The target is a transcriptional regulator of the XRE family, and the binder is an antibody Fv made of two chains, VH and VL, each numbered sequentially from its first residue.

Target sequence: MTKRVFEDIKAGLEEAIAIAQGDIGEARIHVPSSIDVRGLRKRLGLTQGQFADRYGFSIGAVRDWEQGRATPEGATRAFLLVIEREPEAVERALRAA

Starting design, VH and VL: VH: QVQLQQSGPGLVKPSGTLSLTCAVSGASISGSYGWSWVRQSPGRGLEWIGGISDSGNINYSPSLKSRVTMSVDQPKNQFSLHLTSVTAADTAVYYCARLGGPNDYWGQGTLVTVSS VL: DIQLTQSPSSLSVSVGDRVTITCRASQAIDDQLAWYQQKPGKAPKLLLYAIDILKSGVPSRFSGSGSGTDFTLTISSLQPEDFATYYCQHYDNSYFFGGGTKVEIK

Computed backbone of the complex, before any changes:
Amino acid sequence: MTKRVFEDIKAGLEEAIAIAQGDIGEARIHVPSSIDVRGLRKRLGLTQGQFADRYGFSIGAVRDWEQGRATPEGATRAFLLVIEREPEAVERALRAA
Amino acid sequence: QVQLQQSGPGLVKPSGTLSLTCAVSGASISGSYGWSWVRQSPGRGLEWIGGISDSGNINYSPSLKSRVTMSVDQPKNQFSLHLTSVTAADTAVYYCARLGGPNDYWGQGTLVTVSS
Amino acid sequence: DIQLTQSPSSLSVSVGDRVTITCRASQAIDDQLAWYQQKPGKAPKLLLYAIDILKSGVPSRFSGSGSGTDFTLTISSLQPEDFATYYCQHYDNSYFFGGGTKVEIK
């Protein structure tokens, strides 16, 4: 991983934390407007249930996102971006807790 | 790097119990899913026997469920297969594997022959 | 649960041929379909997962497609090292394999 890529992921995570703390409006400017949840899950080799369980999503939410019935919001969208860019780091962080 | 090393006897008498163990290094069994046993009869296709899900539950192939047990020894990072009441039809190469992800890992295979 | 039927069971082909192998599921599945290659005396190895995603290091001549109940593995120009048996697999809480397709030299 290059230093630039790592700095980009770190910045996205810091924005996600700010969103979780209630500054939702400002964080939307710094997070991509959409994310392909199905494509991300497929690349990780996970079922919808496994994806939900690993990252703490409800399976209903994952199904709704993939079918276009709902769009991931602020902090969730930021977290999905971090998962996409650094899946190994996220897995290590979640496992170490 | 993840490595799977199989052990267990290659000869089992009819009506006996087939027992195999898979030792895993480079990854934790409890930290993932898809740890499975797969077998292949001579000249035949692959048959999934059973595996560990994300929740830690073990699922088995319906055709073998009445005779099969899998277990995990977490301190040793090993998982095992026990197949009871074996017949000649259970003669096969047995593999342990980690399946269902972007990377697969396989043991070396153990030919188990059921013979008098 | 879901049964996978592969066809053909075997193929006689030449180096350079385009090879197409099909896998049919007994009921519609989402995208949890993988393809494995196995050579005699060796463990299988993953080629593709999620229908059309190549495992790292797998040559681009391998591709996958399909949806619902019908899935296809294609080898665009067969190489000598591609003579093997190919299996599809549905991965969910279970990891069932198809019956296999043996690709043999003509």

Every structure and every binding outcome described here was generated by a structure prediction model; none was measured in a laboratory.

## Trial 1: D54E/P102E in VH, D52A in VL

The D54E/P102E (VH), D52A (VL) mutant, modelled in complex with the target, is seemingly a much weaker binder than the parent, here the starting design. The parent is kept. In it, VH Asp54 in CDR-H2 lies against the target's Gln50, uncomfortably near the like-charged Asp53. VH Pro102 in CDR-H3 rests on the target's Leu44, and VL Asp52 in CDR-L2 forms a salt bridge with the target's Lys42. For the mutant, the model finds no placement it trusts, so no new contacts can be read. One plausible reason is that Glu102 sets a charge against greasy Leu44, but the three mutations are not separated.

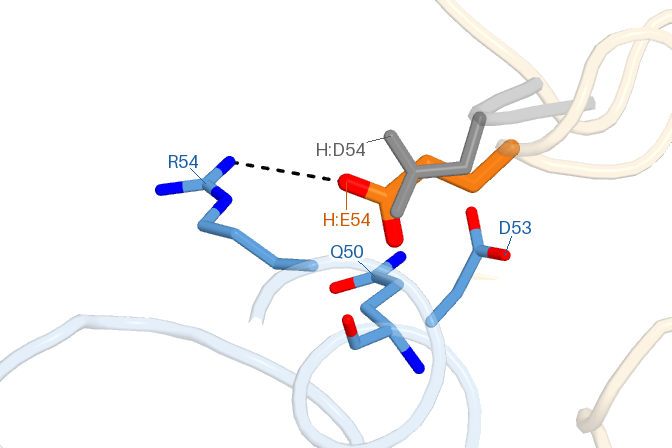
Close-up of D54E in VH, with the old side chain in gray, the new one in orange and the target's Gln50, Asp53 and Arg54 in blue. The close-ups each come from a single predicted structure, whose polar contacts are dashed; the text counts only contacts that most of the models share.

## Trial 2: S30N in VH, Y91R in VL

S30N in VH with Y91R in VL: predicted to strengthen binding to the target. This mutant becomes the parent. The mutated residues themselves do little: VH residue 30, in CDR-H1, has no lasting contact before or after, while VL residue 91, in CDR-L3, goes from lightly touching the target's Gly45 and Thr47 as Tyr to touching only Thr47 as Arg. The visible gains are at neighbors. The side chain of VL Gln32 now hydrogen-bonds to the backbone of the target's Leu46 and rests against that residue, and the backbone of VL Ala50 hydrogen-bonds to Lys42. VL Asp30 also no longer sits near the like-charged Glu66. A small shift of the whole binder may explain this, though the contacts do not say which mutation causes it.

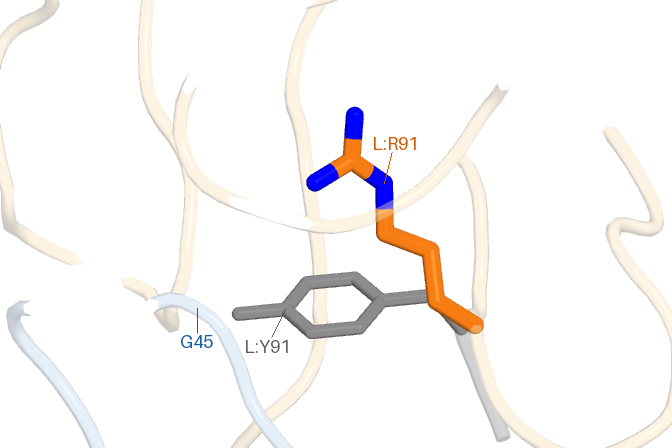
Close-up of Y91R in VL, with the target's Gly45.

## Trial 3: Y49R/I53L/R91S in VL

When Y49R/I53L/R91S is introduced into the parent's VL, predicted binding to the target is greatly weakened. The parent stays. Its Tyr49, a framework residue, uses its side chain to hydrogen-bond to the backbone of the target's Arg43 and also lies against Arg43 and Gly45. Ile53 in CDR-L2 covers Lys42 and Arg43, while Arg91 only grazes Thr47. The mutant gives no reliable pose to compare. Losing the aromatic ring at position 49 is a likely cost, since Arg cannot replace its flat surface; I53L is a much milder change, from one hydrophobic side chain to another. Still, the mutations were tried together.

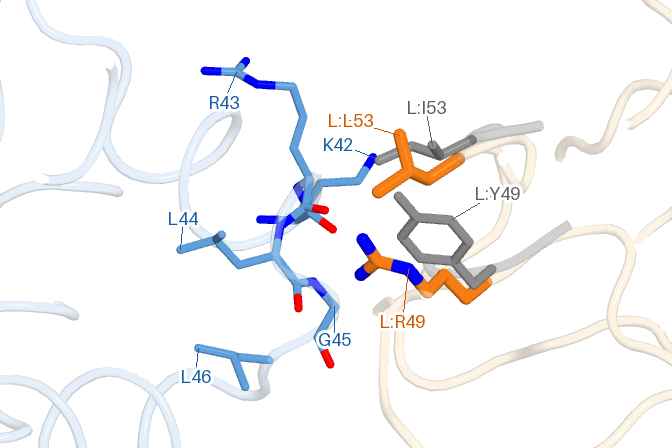
Close-up of Y49R and I53L in VL, laid onto the parent's pose, with the target's Lys42, Arg43, Leu44, Gly45 and Leu46.

## Trial 4: Q32L/I53D in VL

The Q32L/I53D (VL) mutant, modelled in complex with the target, is seemingly a far weaker binder. The parent is unchanged. There, Gln32 in CDR-L1 hydrogen-bonds through its side chain to the backbone of the target's Leu46 and nestles against Leu46 and Thr47, in the loop that follows the Arg41 to Leu44 stretch of helix. Ile53 covers Lys42 and Arg43. The model cannot place the mutant with confidence. Leu32 is of similar size to Gln but has no polar group to make that hydrogen bond, which probably hurts; how much I53D adds is unknown.

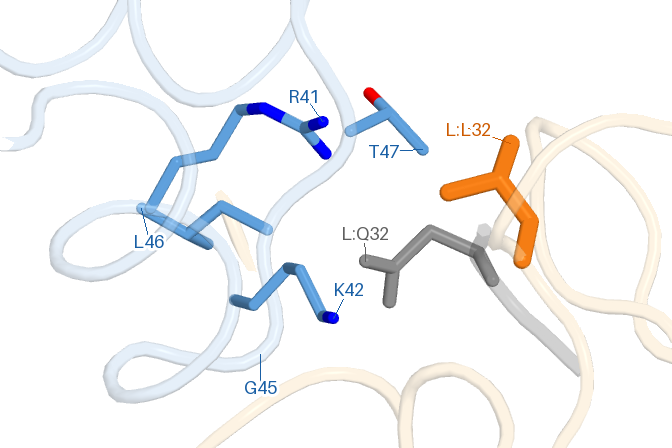
Close-up of Q32L in VL, with the target's Arg41, Lys42, Gly45, Leu46 and Thr47.

## Trial 5: G101D in VH, D31K/I53M in VL

G101D in VH with D31K/I53M in VL: predicted to weaken binding to the target severely. The parent carries on. Its VH Gly101, in CDR-H3, pairs backbone to backbone with the target's Gly45. VL Asp31, in CDR-L1, forms salt bridges with Arg38 and Arg41 and lies along Lys42, while VL Ile53 covers Lys42 and Arg43. None of these contacts can be followed into the mutant, whose pose is uncertain. D31K reverses the charge in front of three basic target residues, so repulsion is a reasonable suspect, although the other two mutations may contribute.

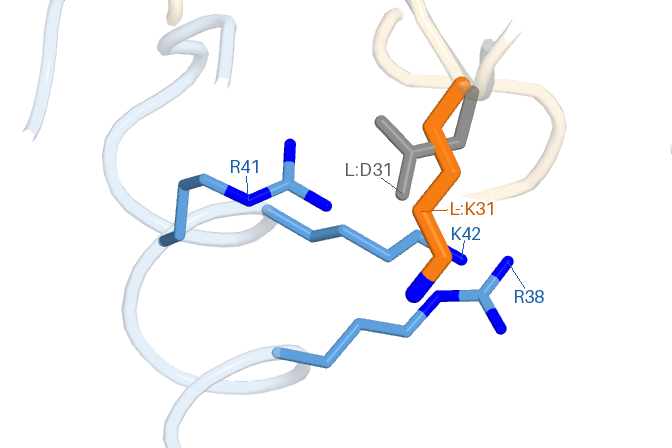
Close-up of D31K in VL, laid onto the parent's pose, with the target's Arg38, Arg41 and Lys42.

## Trial 6: G31S/S32A/D54L in VH

When G31S/S32A/D54L is introduced into the parent's VH, predicted binding to the target is improved. This mutant is the new parent. Residue 31, in CDR-H1, brushes the target's Arg95 both as Gly and as Ser. Residue 32 had no lasting contact as Ser; as Ala, its backbone hydrogen-bonds to Arg54. Leu54 keeps the old contact with Gln50 but no longer brings a negative charge up to the target's Asp53, and relief from that repulsion may be part of the gain. One contact is lost: VH Tyr33 no longer rests on Arg54. The three mutations cannot be ranked from this trial.

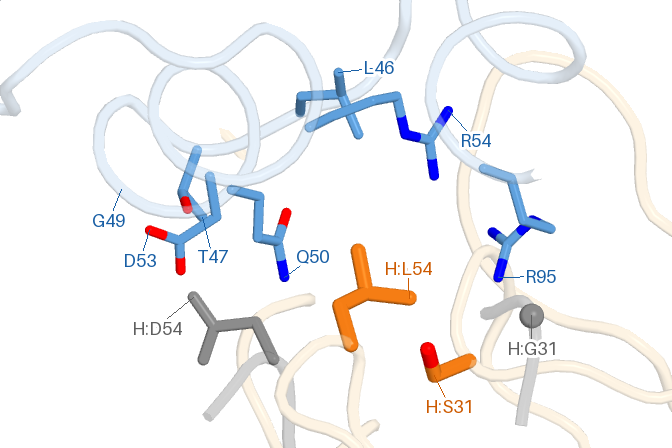
Close-up of D54L and G31S in VH, with the target's Leu46, Thr47, Gly49, Gln50, Asp53, Arg54 and Arg95.

## Trial 7: G101D in VH, R91S in VL

The G101D (VH), R91S (VL) mutant, modelled in complex with the target, is seemingly a much weaker binder. The parent is retained. In it, VH Gly101 just meets the target's Leu44 and Gly45, and VL Arg91 touches Thr47 only lightly. The mutant's pose is too uncertain to interpret. Gly has no side chain, so one inference is that CDR-H3 sits too close to the target here for Asp to fit. Both mutations have now appeared in two mutants predicted to bind far worse, but never alone.

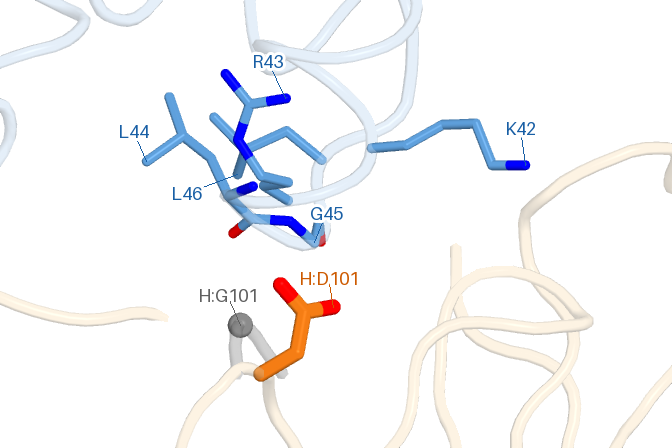
Close-up of G101D in VH, laid onto the parent's pose, with the target's Lys42, Arg43, Leu44, Gly45 and Leu46.

## Trial 8: A32S/L54D in VH

A32S/L54D in VH: predicted to weaken binding to the target, plainly but not drastically. The parent remains. The contacts alone would suggest the opposite. Ser32 keeps the backbone hydrogen bond to the target's Arg54 and adds one to Glu91, while Asp54 still lies against Gln50 and now hydrogen-bonds to it as well. A possible hidden cost is the negative charge returning to position 54, near the target's acidic Asp53. Since both residues revert to those of the starting design while Ser31 stays, Ala32, Leu54 or the two together seem to matter to the gain in Trial 6.

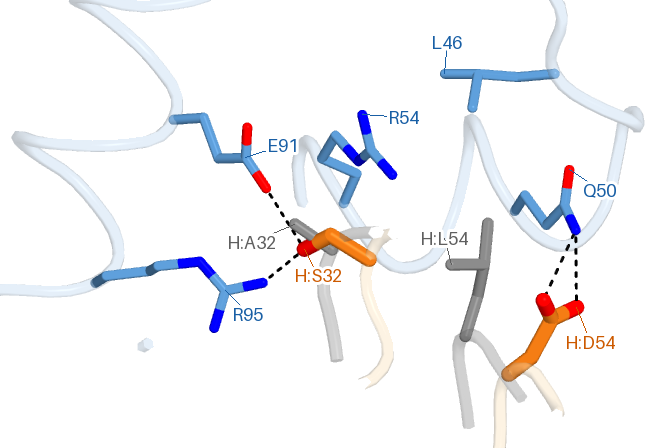
Close-up of L54D and A32S in VH, with the target's Leu46, Gln50, Arg54, Glu91 and Arg95.

## Trial 9: Y33V in VH, Y49N in VL

When Y33V in VH and Y49N in VL are introduced into the parent, predicted binding to the target is greatly weakened. The parent holds. VH Tyr33, in CDR-H1, lightly touches the target's Glu88. VL Tyr49 does more, with its side-chain hydrogen bond to the backbone of Arg43 and its contact with Arg43 and Gly45. No dependable pose is available for the mutant. Each mutation removes an aromatic ring, and that shared loss is the likeliest explanation. Asn49 is polar, like Tyr, but much smaller, so polarity alone may not be enough there.

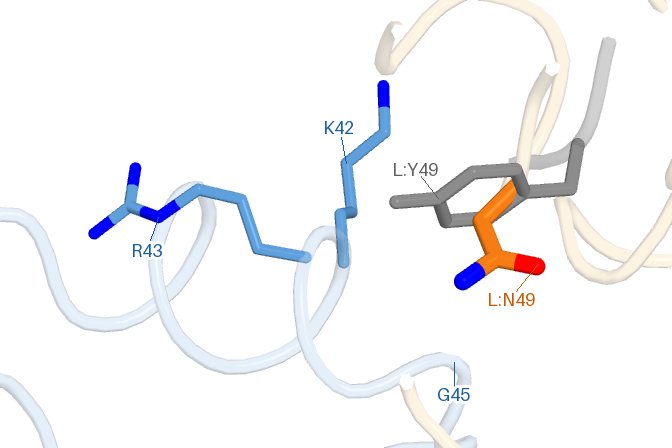
Close-up of Y49N in VL, with the target's Lys42, Arg43 and Gly45.

## Trial 10: L54K/G101Y in VH

The L54K/G101Y (VH) mutant, modelled in complex with the target, is seemingly a far weaker binder. The parent stands. Its Leu54 rests on the target's Gln50, and its Gly101 lightly meets Leu44 and Gly45. The model does not commit to a position for the mutant. Tyr is large, and crowding where Gly101 had no side chain at all is a sensible guess. The effect of Lys54 cannot be told apart from it.

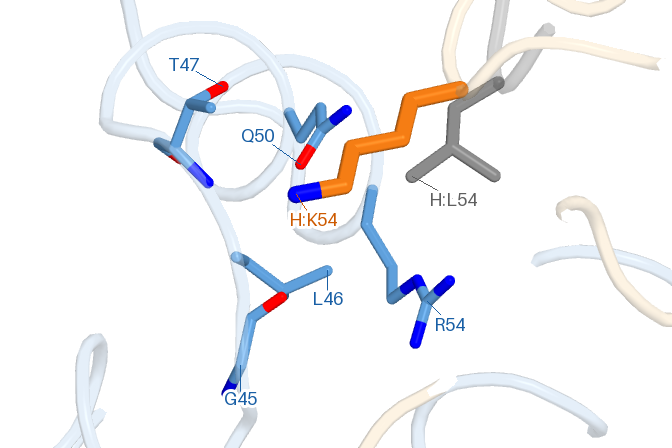
Close-up of L54K in VH, laid onto the parent's pose, with the target's Gly45, Leu46, Thr47, Gln50 and Arg54.

## Trial 11: P102Q in VH, D31L/I53L in VL

P102Q in VH with D31L/I53L in VL: predicted to weaken binding to the target severely. The parent is kept. This time the new contacts are readable. VH Gln102 gains a side-chain hydrogen bond to the backbone of the target's Arg43 and lies against Leu44, where Pro102 had only grazed both. VL Leu53 covers Lys42 and Arg43 just as Ile53 did. VL Leu31 still touches Arg38 and Lys42, but without a charge it cannot form Asp31's salt bridges with Arg38 and Arg41, probably a serious loss. Elsewhere, VH Tyr33 regains Arg54, while the backbone hydrogen bonds of VH Ala32 to Arg54 and VL Ala50 to Lys42 disappear, as does VL Gln32's contact with Gly45.

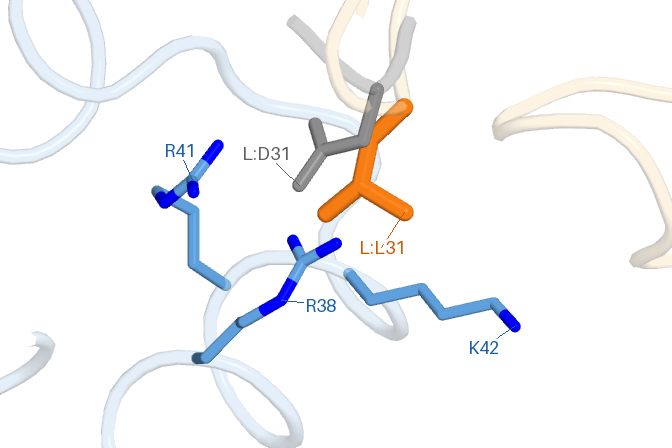
Close-up of D31L in VL, with the target's Arg38, Arg41 and Lys42.

## Trial 12: A32M in VH, D52G in VL

When A32M in VH and D52G in VL are introduced into the parent, predicted binding to the target is left essentially unchanged. The mutant is not carried forward. VH Met32 keeps the backbone hydrogen bond to the target's Arg54 and spreads over Arg54 and Leu94. VL Gly52 has no side chain with which to keep Asp52's salt bridge to Lys42. Nearby, VH Tyr33 gains a hydrogen bond to Glu91, but VL Asp31 loses its salt bridge with Arg38, VL Gln32 its contact with Gly45, and VL Ala50 its backbone hydrogen bond to Lys42. Gains in VH may be offsetting losses in VL.

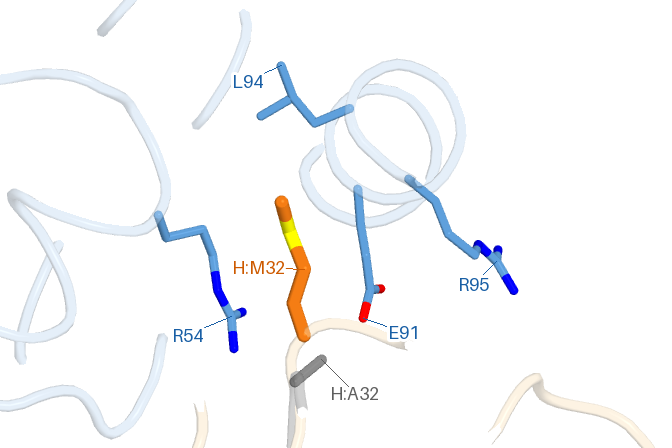
Close-up of A32M in VH, with the target's Arg54, Glu91, Leu94 and Arg95.

## Trial 13: S31D/A32E in VH, R91E in VL

The S31D/A32E (VH), R91E (VL) mutant, modelled in complex with the target, is seemingly a much weaker binder. The parent continues. In it, VH Ser31 brushes the target's Arg95, VH Ala32 hydrogen-bonds to Arg54 through its backbone, and VL Arg91 grazes Thr47. The mutant has no trustworthy pose. Acidic residues near Arg54 and Arg95 might look attractive, but the target's Glu88 and Glu91 are in the same area, and repulsion from them could cancel the benefit. The contacts cannot settle the matter.

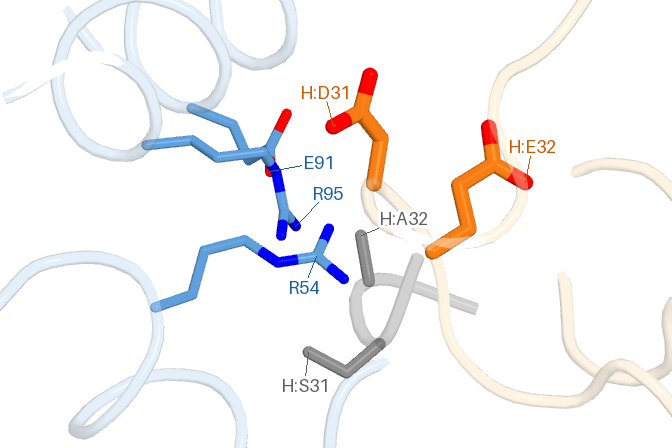
Close-up of S31D and A32E in VH, laid onto the parent's pose, with the target's Arg54, Glu91 and Arg95.

## Trial 14: N59L in VH, S94K in VL

N59L in VH with S94K in VL: predicted to strengthen binding to the target. This mutant becomes the parent. VH residue 59 is in CDR-H2 and VL residue 94 in CDR-L3, and neither makes a lasting contact with the target before or after mutation. The contacts therefore do not explain the improvement, nor do they show which mutation is responsible.

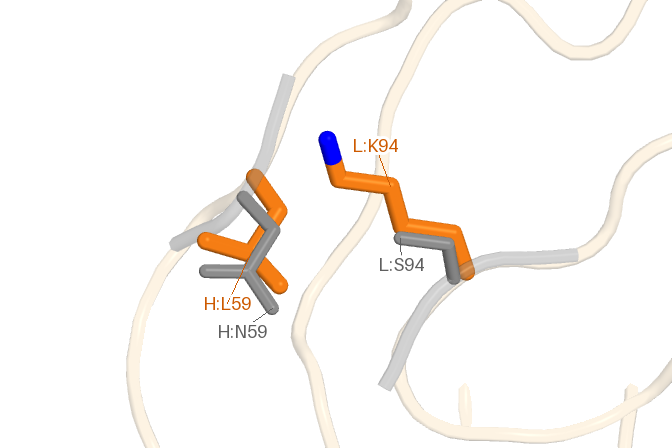
Close-up of N59L in VH and S94K in VL, with no target residue near enough to be drawn.

## Trial 15: S31R/G101L in VH

When S31R/G101L is introduced into the parent's VH, predicted binding to the target is greatly weakened. The parent is unchanged. Arg31 loses even the light touch that Ser31 had on the target's Arg95. Leu101 lies against Gly45, a fuller contact than Gly101 made with Leu44 and Gly45. That extra contact evidently does not rescue the mutant, perhaps because a side chain at 101 disturbs the close fit of CDR-H3.

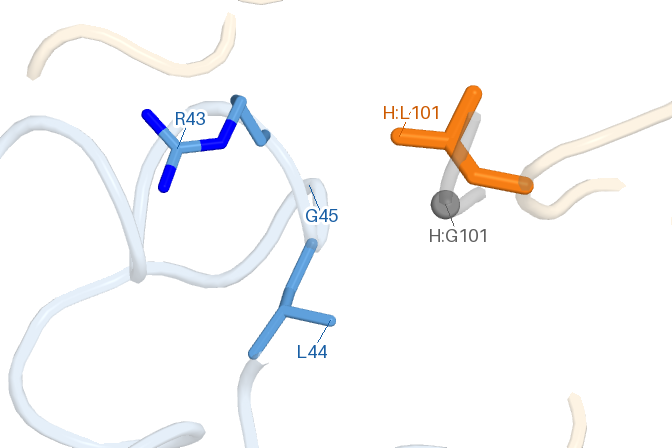
Close-up of G101L in VH, with the target's Arg43, Leu44 and Gly45.

## Trial 16: G101K in VH, A50P in VL

The G101K (VH), A50P (VL) mutant, modelled in complex with the target, is seemingly a far weaker binder. The parent is retained. Its VL Ala50, in CDR-L2, hydrogen-bonds to the target's Lys42 through its backbone and lies against the same residue, while VH Gly101 lightly meets Leu44 and Gly45. The mutant's contacts are unknown, as its pose is unreliable. Pro stiffens the backbone, which may upset the very bond that Ala50's backbone makes, but Lys101 could equally be at fault.

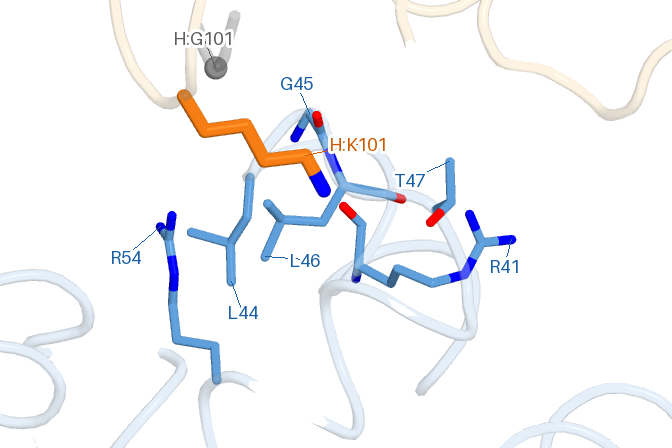
Close-up of G101K in VH, laid onto the parent's pose, with the target's Arg41, Leu44, Gly45, Leu46, Thr47 and Arg54.

## Trial 17: S31P/Y33D in VH

S31P/Y33D in VH: predicted to weaken binding to the target severely. The parent stays in place. Pro31 rests more fully on the target's Arg95 than Ser31 did. Asp33 exchanges Tyr33's hydrogen bond to Glu88 for a salt bridge with Arg54. VH Leu54 also reaches Asp53, and VL Asp30 gains a salt bridge with Arg41. Against this, VH Asn30 loses Arg95, the backbone of VH Ala32 loses its hydrogen bond to Arg54, and VH Arg98 ends up near the like-charged Arg54. Loss of the aromatic ring at 33 may outweigh the new salt bridges.

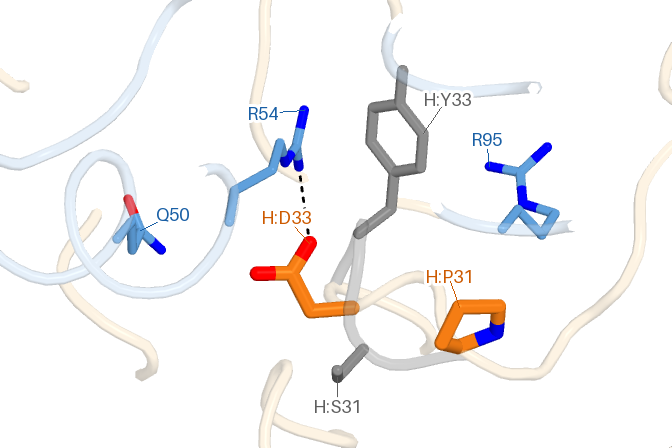
Close-up of Y33D and S31P in VH, with the parent laid onto the mutant's pose and the target's Gln50, Arg54 and Arg95.

## The final design

The best design overall is the mutant from Trial 14, predicted to bind far better than the starting design. It carries S30N/G31S/S32A/D54L/N59L in VH and Y91R/S94K in VL.

Final design, VH and VL: VH: QVQLQQSGPGLVKPSGTLSLTCAVSGASINSAYGWSWVRQSPGRGLEWIGGISLSGNILYSPSLKSRVTMSVDQPKNQFSLHLTSVTAADTAVYYCARLGGPNDYWGQGTLVTVSS VL: DIQLTQSPSSLSVSVGDRVTITCRASQAIDDQLAWYQQKPGKAPKLLLYAIDILKSGVPSRFSGSGSGTDFTLTISSLQPEDFATYYCQHRDNKYFFGGGTKVEIK

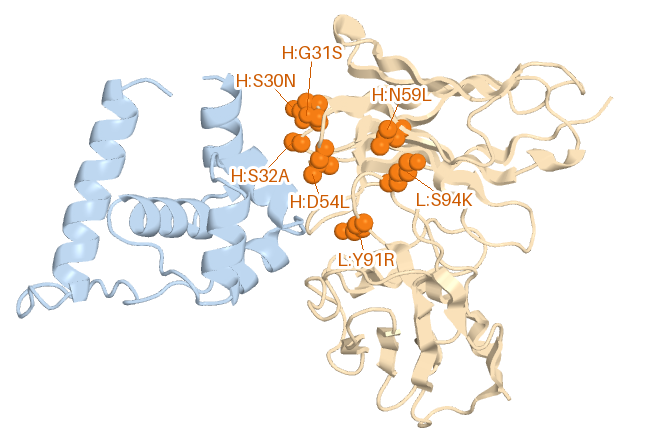
The whole final complex, with the target in pale blue, the binder in pale orange and the side chains that differ from the starting design as orange spheres.

## What this target wants from a binder

The predictions favor a VL that answers the basic stretch from Arg41 to Arg43 and the loop from Gly45 to Thr47. Position 31 wants an acidic side chain; Lys and Leu both appear in much weaker mutants. Position 49 wants Tyr, as neither Arg nor Asn serves. Position 32 favors Gln, which can hydrogen-bond to the backbone of Leu46, and position 50 a small residue such as Ala rather than Pro. Ile53 supplies hydrophobic cover, but its replacements were never tested alone. Asp52 looks less critical, since its loss was tolerated alongside A32M.

In VH, position 101 favors Gly: Asp, Tyr, Leu and Lys all appear in much weaker mutants. Pro102 is best left alone, as Glu and Gln fared no better. Position 33 favors Tyr over Val or Asp. Position 54, facing Gln50 near Asp53, favors uncharged Leu; Asp, Glu and Lys all appear in weaker mutants. Position 32 accepts Ala or Met, while Glu is doubtful.

Most of these mutations were tested in company, so each lesson is a lean and not a proof. The gains that came with VH Asn30 and Leu59 and VL Arg91 and Lys94 are worth keeping, but their contacts do not explain them. Above all, the predictions favor avoiding positive charge facing Arg38, Arg41 and Lys42, negative charge near Asp53, and any side chain at VH 101.